The target was a SnoaL-like domain-containing protein from Pseudomonadota.

Target sequence: MTTTQLDDTARNIAVTKALFLAFGAKDIPAILEFLHPEAVIEFYGPTTIPYAGIYRGKDKCERFFERVLSSVDIHQFDAEEFIAERDKVVVTGHLNLTARSTGRSIDSDFVHVITLKDRKWLRFRDFMNTSVAVAAFS

Starting binder: SEEEQTKEIARKAKELAKRVEKFPKGDRELFKRLLKFAAKVKDLKIKKETLQVIQDLLAFVEREMNQ

Co-folded model of the target and the binder:
């Protein structure tokens, strides 16, 4: 691993931690400061989940965060591991939410695969147990 | 107290921001964004546990700037 690659991974982890903090504070303007102008967010799941789908560009990415924060109450959203290599950070952790539409719980591990460019999130792939999320929003 | 921790975080963020001007442009922009967020801690209604994470980010910035 070269010195440049080490510097990149540490800084990419710092950006990712800052975005998680901004999300925990429900501060969407702060979240947007860490997104690349061409950012794409991908949540894999059916439309039963209000925030599922692909969101291209900062305006659409803002809508993704708005939908998440309006659709659930967050009880736990813990980033547990940060694994970084080259332009990527993988975050593993655990979430515990309540779907506001039904009052039902969503309790799942998650994996976020993030590609960064210019110290900003360029691509965010959001994986979790969508079967429990579908059940909660149904 | 949370008020004292919040004041110290803001003070430290401002101190580091003065030093960031000496960094290469790439690192300078990154550190400015991190420090700008940390300085807003009083406006973010942040939980006690979250204050420690912000302090850790400030420590990271300071360590990288002192290298």
């Amino acid at each position: 691993m070269t010195t440049t690659q080490l510097d990149d991974t540490a800084r990419n982890i710092a950006v990712t931690k800052a975005l998680f903090l901004a999300f925990g504070a429900k501060d969407i303007p702060a979240i947007l400061e860490f997104l690349h102008p061409e950012a794409v967010i991908e949540f894999y799941g059916p439309t039963t989940i209000p925030y599922a789908g692909i969101y291209r560009g900062k305006d659409k990415c803002e809508r993704f965060f708005e939908r998440v924060l309006s659709s659930v109450d967050i009880h736990q959203f813990d980033a547990e591991e940060f694994i970084a290599e080259r332009d990527k950070v993988v975050v593993t952790g655990h979430l515990n939410l309540t779907a506001r539409s039904t009052g039902r719980s969503i309790d799942s591990d998650f994996v976020h695969v993030i590609t960064l460019k210019d110290r900003k999130w360029l691509r965010f792939r959001d994986f979790m147990n969508t079967s429990v999320a579908v059940a909660a929003f149904s | 107290s949370e008020e004292e921790q919040t004041k110290e975080i803001a003070r430290k963020a401002k101190e580091l921001a003065k030093r960031v001007e000496k960094f290469p442009k790439g690192d300078r922009e990154l550190f400015k964004r991190l420090l700008k967020f940390a300085a807003k801690v009083k406006d973010l209604k942040i939980k006690k546990e979250t204050l420690q994470v912000i302090q850790d980010l400030l420590a990271f910035v300071e360590r990288e700037m002192n290298q």

All structures and binding effects here were computed, not measured.

Round 1 made L57→K in helix 3 of the binder, where leucine rested against target A14 and A18. Computed binding fell sharply, and the starting design remained the parent. The variant could not be placed reliably on the target, probably because small nonpolar side chains offer nothing to offset the cost of burying a charge.

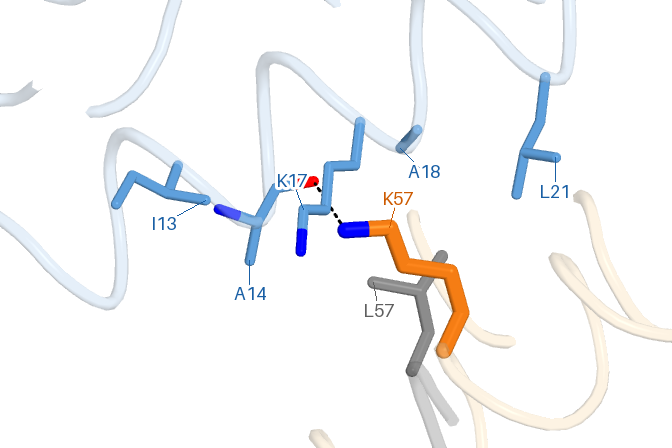
L57→K near target I13, A14, K17, A18 and L21, with the old side chain gray, the new one orange and target residues blue. Only one of the repeated predictions is pictured each time, with dashes for its possible hydrogen bonds; the text counts only contacts that most of the models share.

Round 2 tried A38→L in helix 2, at a position with no consistent target contact. The result was a large predicted gain, and this variant became the parent. Leucine made no consistent contact either, although binder R33 gained a hydrogen bond to the backbone of target E33. Better packing within the binder may have steadied the helix, but the contacts alone did not explain the gain.

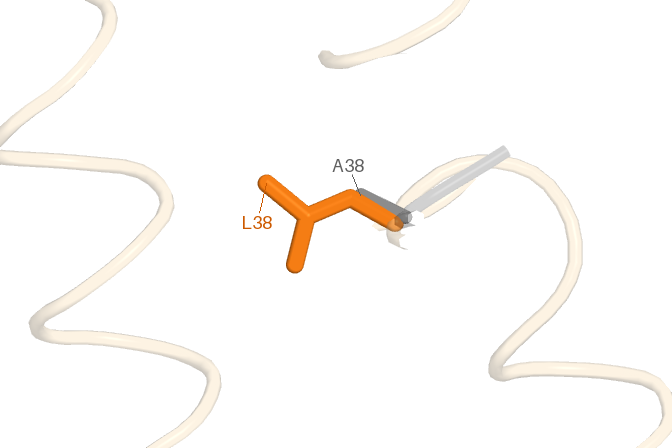
A38→L, with no target residue close enough to be drawn.

In round 3, L34→M replaced a helix 2 leucine that touched target A14 and F34. It was predicted to weaken binding greatly and was dropped. Methionine kept those neighbors and added target V15, but binder R33 lost its hold on target R119 and K120, and binder F37 shifted from target A30 to A25. The longer, more flexible chain may have unsettled its neighbors in this parent.

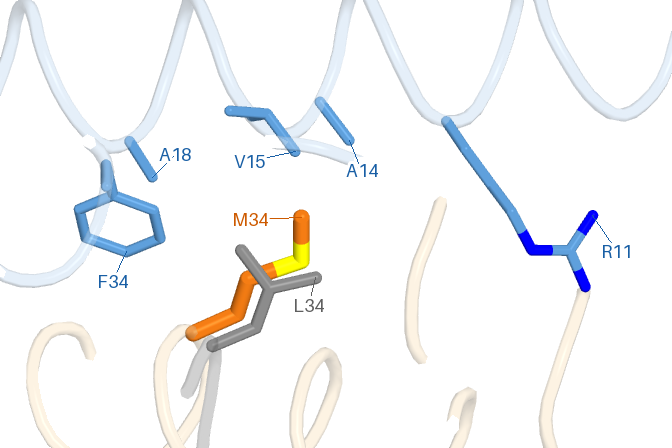
L34→M among target R11, A14, V15, A18 and F34.

Round 4 tested F37→I, removing a helix 2 ring that lay against target L21, A22 and A30. Computed binding was essentially unchanged, so F37 stayed. Isoleucine met target A18, L21 and F34, apparently trading one set of hydrophobic contacts for a comparable one.

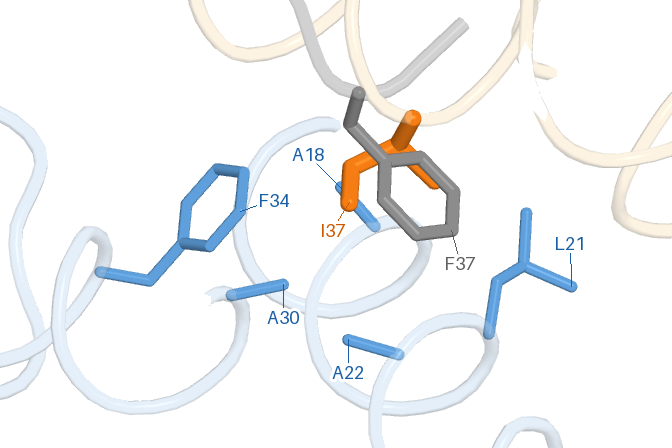
F37→I beside target A18, L21, A22, A30 and F34.

The substitution in round 5 was F31→L, at a helix 2 residue that only grazed target R11. It brought a large predicted loss and was discarded. Leucine had no lasting target contact, and binder F37 lost touch with target A30. With so little direct contact at stake, the ring may have mattered mainly as support for the binder's own fold.

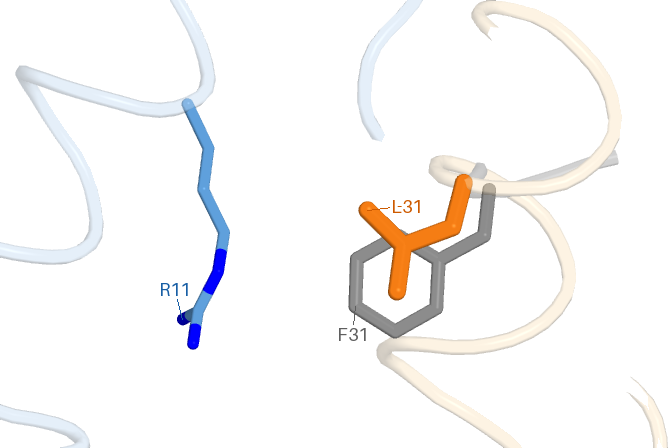
F31→L next to target R11.

Round 6 made D27→N in helix 2, where the binder's aspartate formed a salt bridge with target R11. The variant was predicted to bind far more weakly, and the parent stood. Asparagine still touched R11 but could not form the ion pair. Since the two side chains are nearly the same size, the missing negative charge was the likely cause.

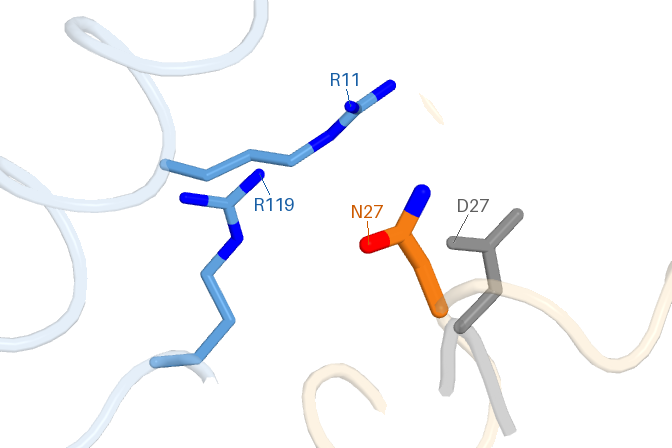
Binder D27→N with target R11 and R119.

Round 7 changed the same partner of target R11 through D27→E. Computed binding went down, though less than with asparagine, and aspartate was retained. Glutamate kept the salt bridge and also leaned on R11, while binder F37 lost contact with target A30. Charge alone seemed insufficient, with the extra methylene probably making the pairing a poorer fit.

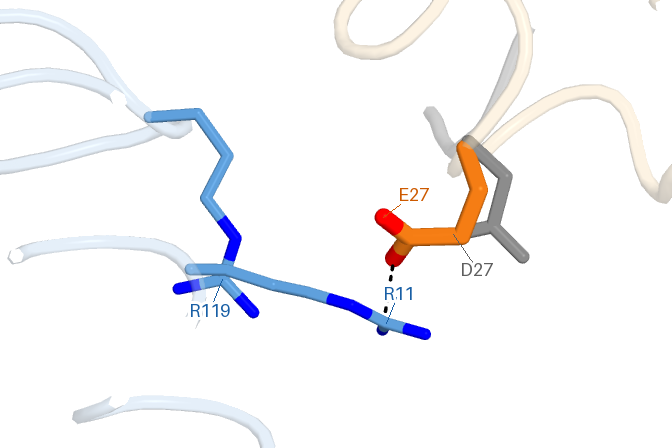
Binder D27→E with target R11 and R119.

In round 8, L44→F altered a helix 3 residue that sat against target A25. Predicted binding held about level, and the substitution was not kept. Phenylalanine touched the same alanine, while a salt bridge between binder K36 and target E33 disappeared. The larger side chain apparently found no additional surface to use.

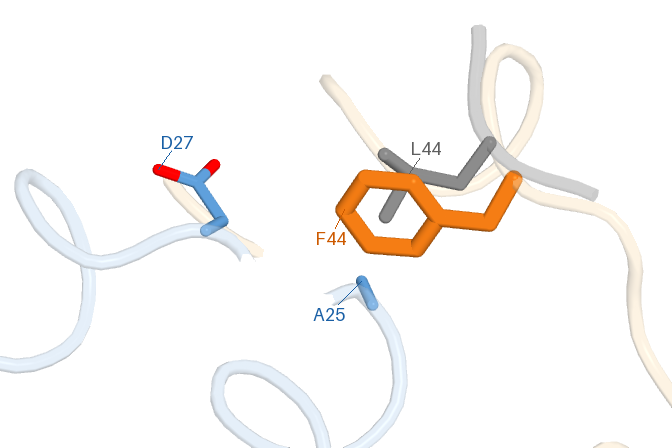
L44→F near target A25 and D27.

Round 9 reversed a helix 3 charge with K47→D, where lysine had only brushed target H75. There was no appreciable predicted change, so K47 remained. Aspartate made no regular target contact, suggesting a peripheral position. The hydrogen bond from binder R33 to the backbone of target E33 vanished here, as it had in round 4, so that bond was probably dispensable.

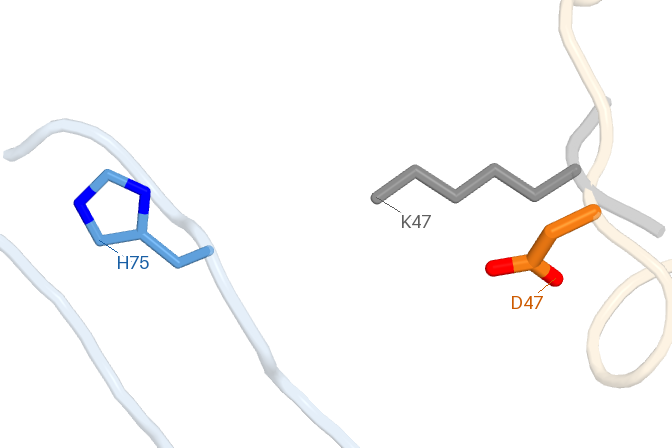
K47→D near target H75.

Round 10 tried R33→K in helix 2. The arginine lay against target F34 and K120, close to the latter's positive charge, and hydrogen-bonded to the backbone of target E33 and R119. The substitution was predicted to diminish binding severely and was set aside. Lysine kept the E33 bond and F34 contact but lost the R119 bond and the packing against K120. It plausibly still suffered repulsion from K120 without the interactions through which arginine compensated.

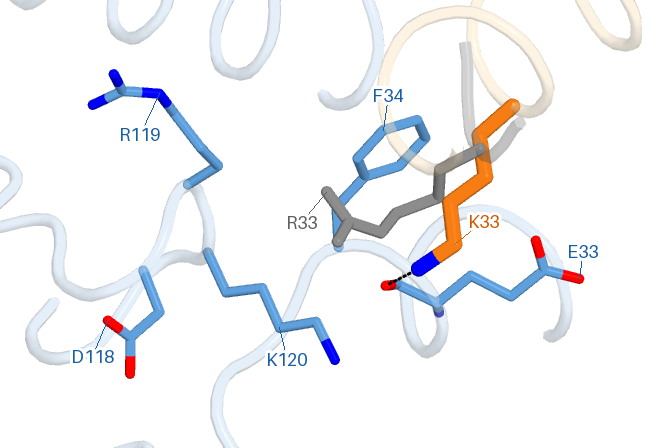
R33→K among target E33, F34, D118, R119 and K120.

For round 11, L30→F replaced a helix 2 leucine nestled against target R11 and R119. This gave a predicted loss, and leucine stayed. The ring kept those contacts and reached target V15, but binder R33 lost its bond to the backbone of target R119. Arginine's hydrocarbon stem can serve as a packing surface, and here it seemed to accommodate leucine better than a bulky, rigid ring.

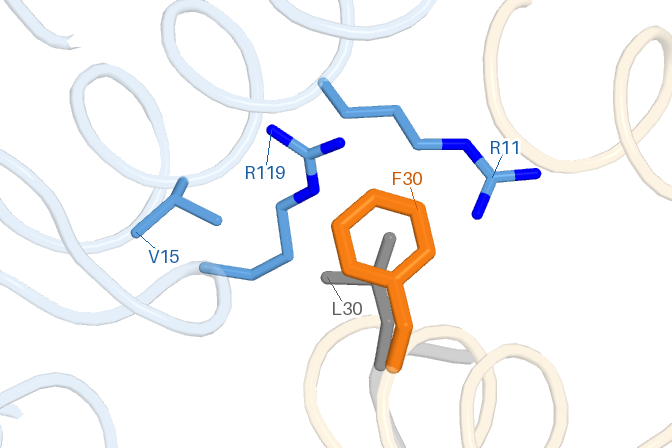
L30→F beside target R11, V15 and R119.

Round 12 made T50→I in helix 3, where threonine was in marginal contact with target L21. Computed binding rose substantially, and the design carrying A38→L + T50→I became the parent. Isoleucine settled against target A18 and L21. Elsewhere, binder D27 gained a salt bridge to target R119, binder L30 reached target V15, and binder I46 reached target L21. Salt bridges from binder K36 and K40 to target E33 and D27, respectively, were lost, as was the contact of binder L34 with target A14. Replacing a hydroxyl with hydrocarbon likely suited this nonpolar patch and let the binder seat itself differently.

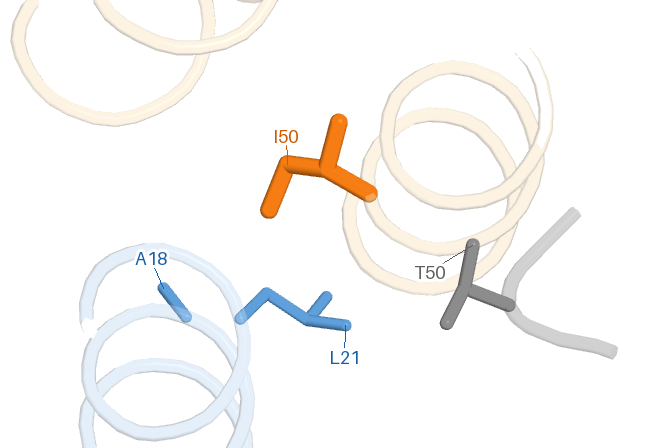
T50→I at target A18 and L21, with the old binder laid onto the new pose.

Round 13 applied L34→M to the new parent, in which the leucine contacted only target F34. This time predicted binding hardly moved, and L34 was retained. Methionine touched target A18 and F34, and binder R33 kept its contacts. The contrast with round 3 suggested that the cost of methionine depended on how the surrounding interface was seated.

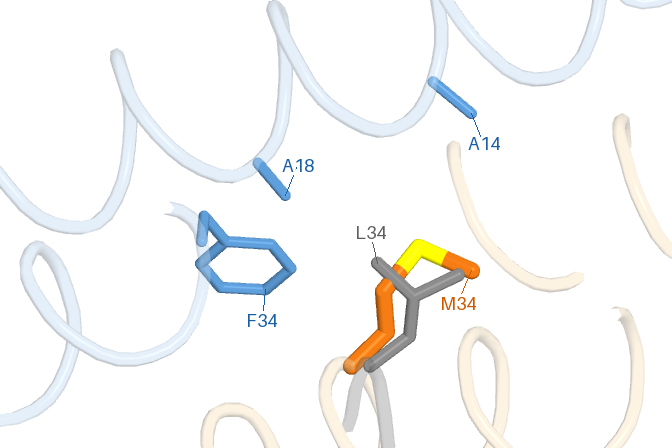
L34→M with target A14, A18 and F34.

In round 14, R33→H replaced the arginine that still lay against target F34 and K120 and bonded to the backbone of target R119. Computed binding stayed about the same, leaving the parent in place. Histidine rested on target E33 and F34 without the R119 bond. Binder F37 gained contact with target F34, while binder L30 lost target V15 and R119. Being mostly neutral, histidine may have escaped the repulsion from K120 that lysine faced, although the two were tested in different parents.

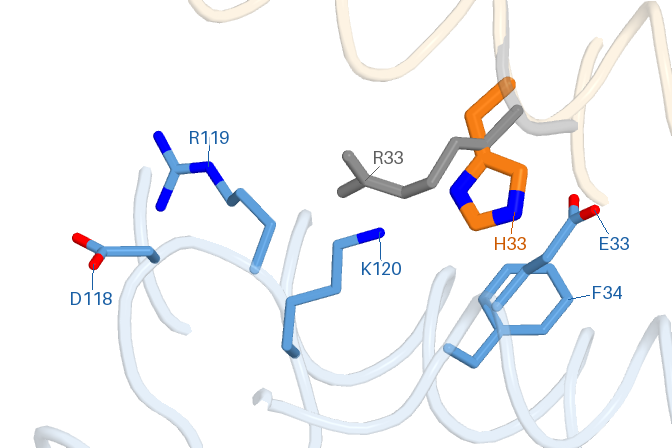
R33→H among target E33, F34, D118, R119 and K120.

Round 15 tested V53→W at a helix 3 valine that met target A14 and K17. It was predicted to weaken binding markedly and was not carried forward. Tryptophan spread onto target A18 and L21 as well, but binder L30, I46 and E49 lost contact with target V15, A25 and L21, respectively. The large indole probably acted as a wedge between closely fitted helices.

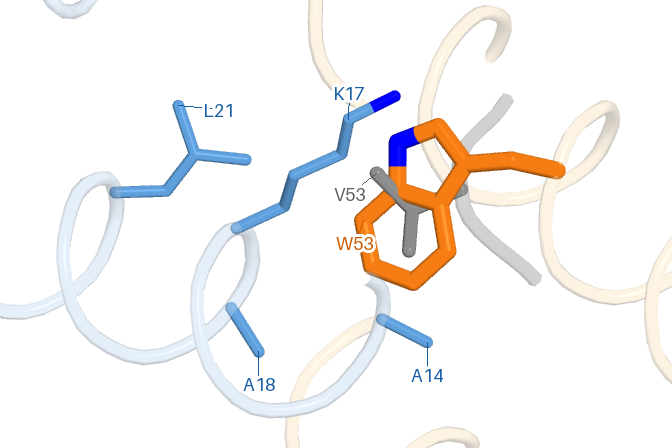
V53→W against target A14, K17, A18 and L21.

Round 16 made D27→K, at the binder aspartate that now paired with target R11 and R119. Computed binding dropped steeply, and the parent was kept. No reliable bound arrangement emerged. A positive charge facing those arginines would be expected to turn attraction into repulsion, consistent with the need for an acid suggested by round 6.

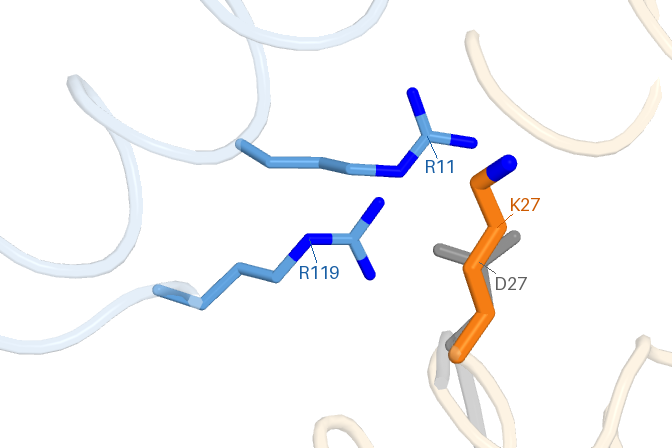
Binder D27→K near target R11 and R119, with the variant laid onto the parent's pose.

In round 17, V61→Y changed a helix 3 valine that lightly touched target R11. The variant was predicted to bind more weakly, so valine stayed. Tyrosine lay against R11 and hydrogen-bonded to it, but binder E64 lost its salt bridge to that arginine, and binder R33 lost its bond to the backbone of target R119. The new interactions seemed to displace more valuable ones.

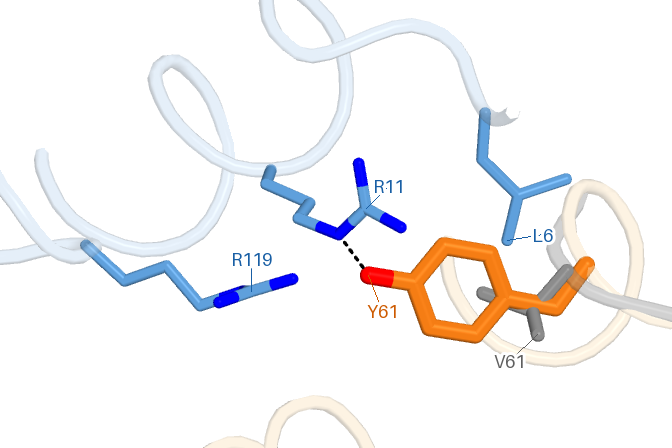
V61→Y near target L6, R11 and R119.

The best design overall carried A38→L + T50→I. It had a confidently modelled interface and was predicted to bind much more tightly than the starting binder.

Final binder: SEEEQTKEIARKAKELAKRVEKFPKGDRELFKRLLKFLAKVKDLKIKKEILQVIQDLLAFVEREMNQ

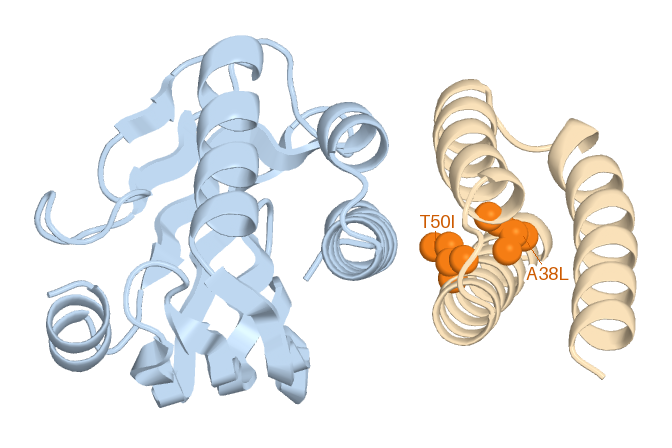
The final complex, with the target pale blue, the binder pale orange, and the side chains from A38→L + T50→I as orange spheres.

For this target, the predictions favored a close-fitting hydrophobic face against the helix bearing target A10, A14, A18 and L21. Binder I46, I50, V53, L57 and F60 supplied it from helix 3, while binder L34 and F37 extended it over target A22, A30 and F34. Isoleucine was much preferred to threonine at binder position 50, and position 37 accepted either phenylalanine or isoleucine. Binder L38 and F31 were also favored despite little or no target contact, possibly as internal support.

At target R11 and R119, the predictions favored a short acid, aspartate, at binder position 27, with leucine alongside at 30 and binder E64 also pairing with R11. Binder position 33 was served about equally by arginine or histidine. The choices to avoid in the binder were lysine at 27, 33 or 57, a neutral amide or longer acid at 27, and bulky aromatics at 30, 53 or 61, while methionine at 34 was neutral at best. Those aromatics all added local contacts yet lowered computed binding, so a larger side chain was best judged by its effect on the whole interface.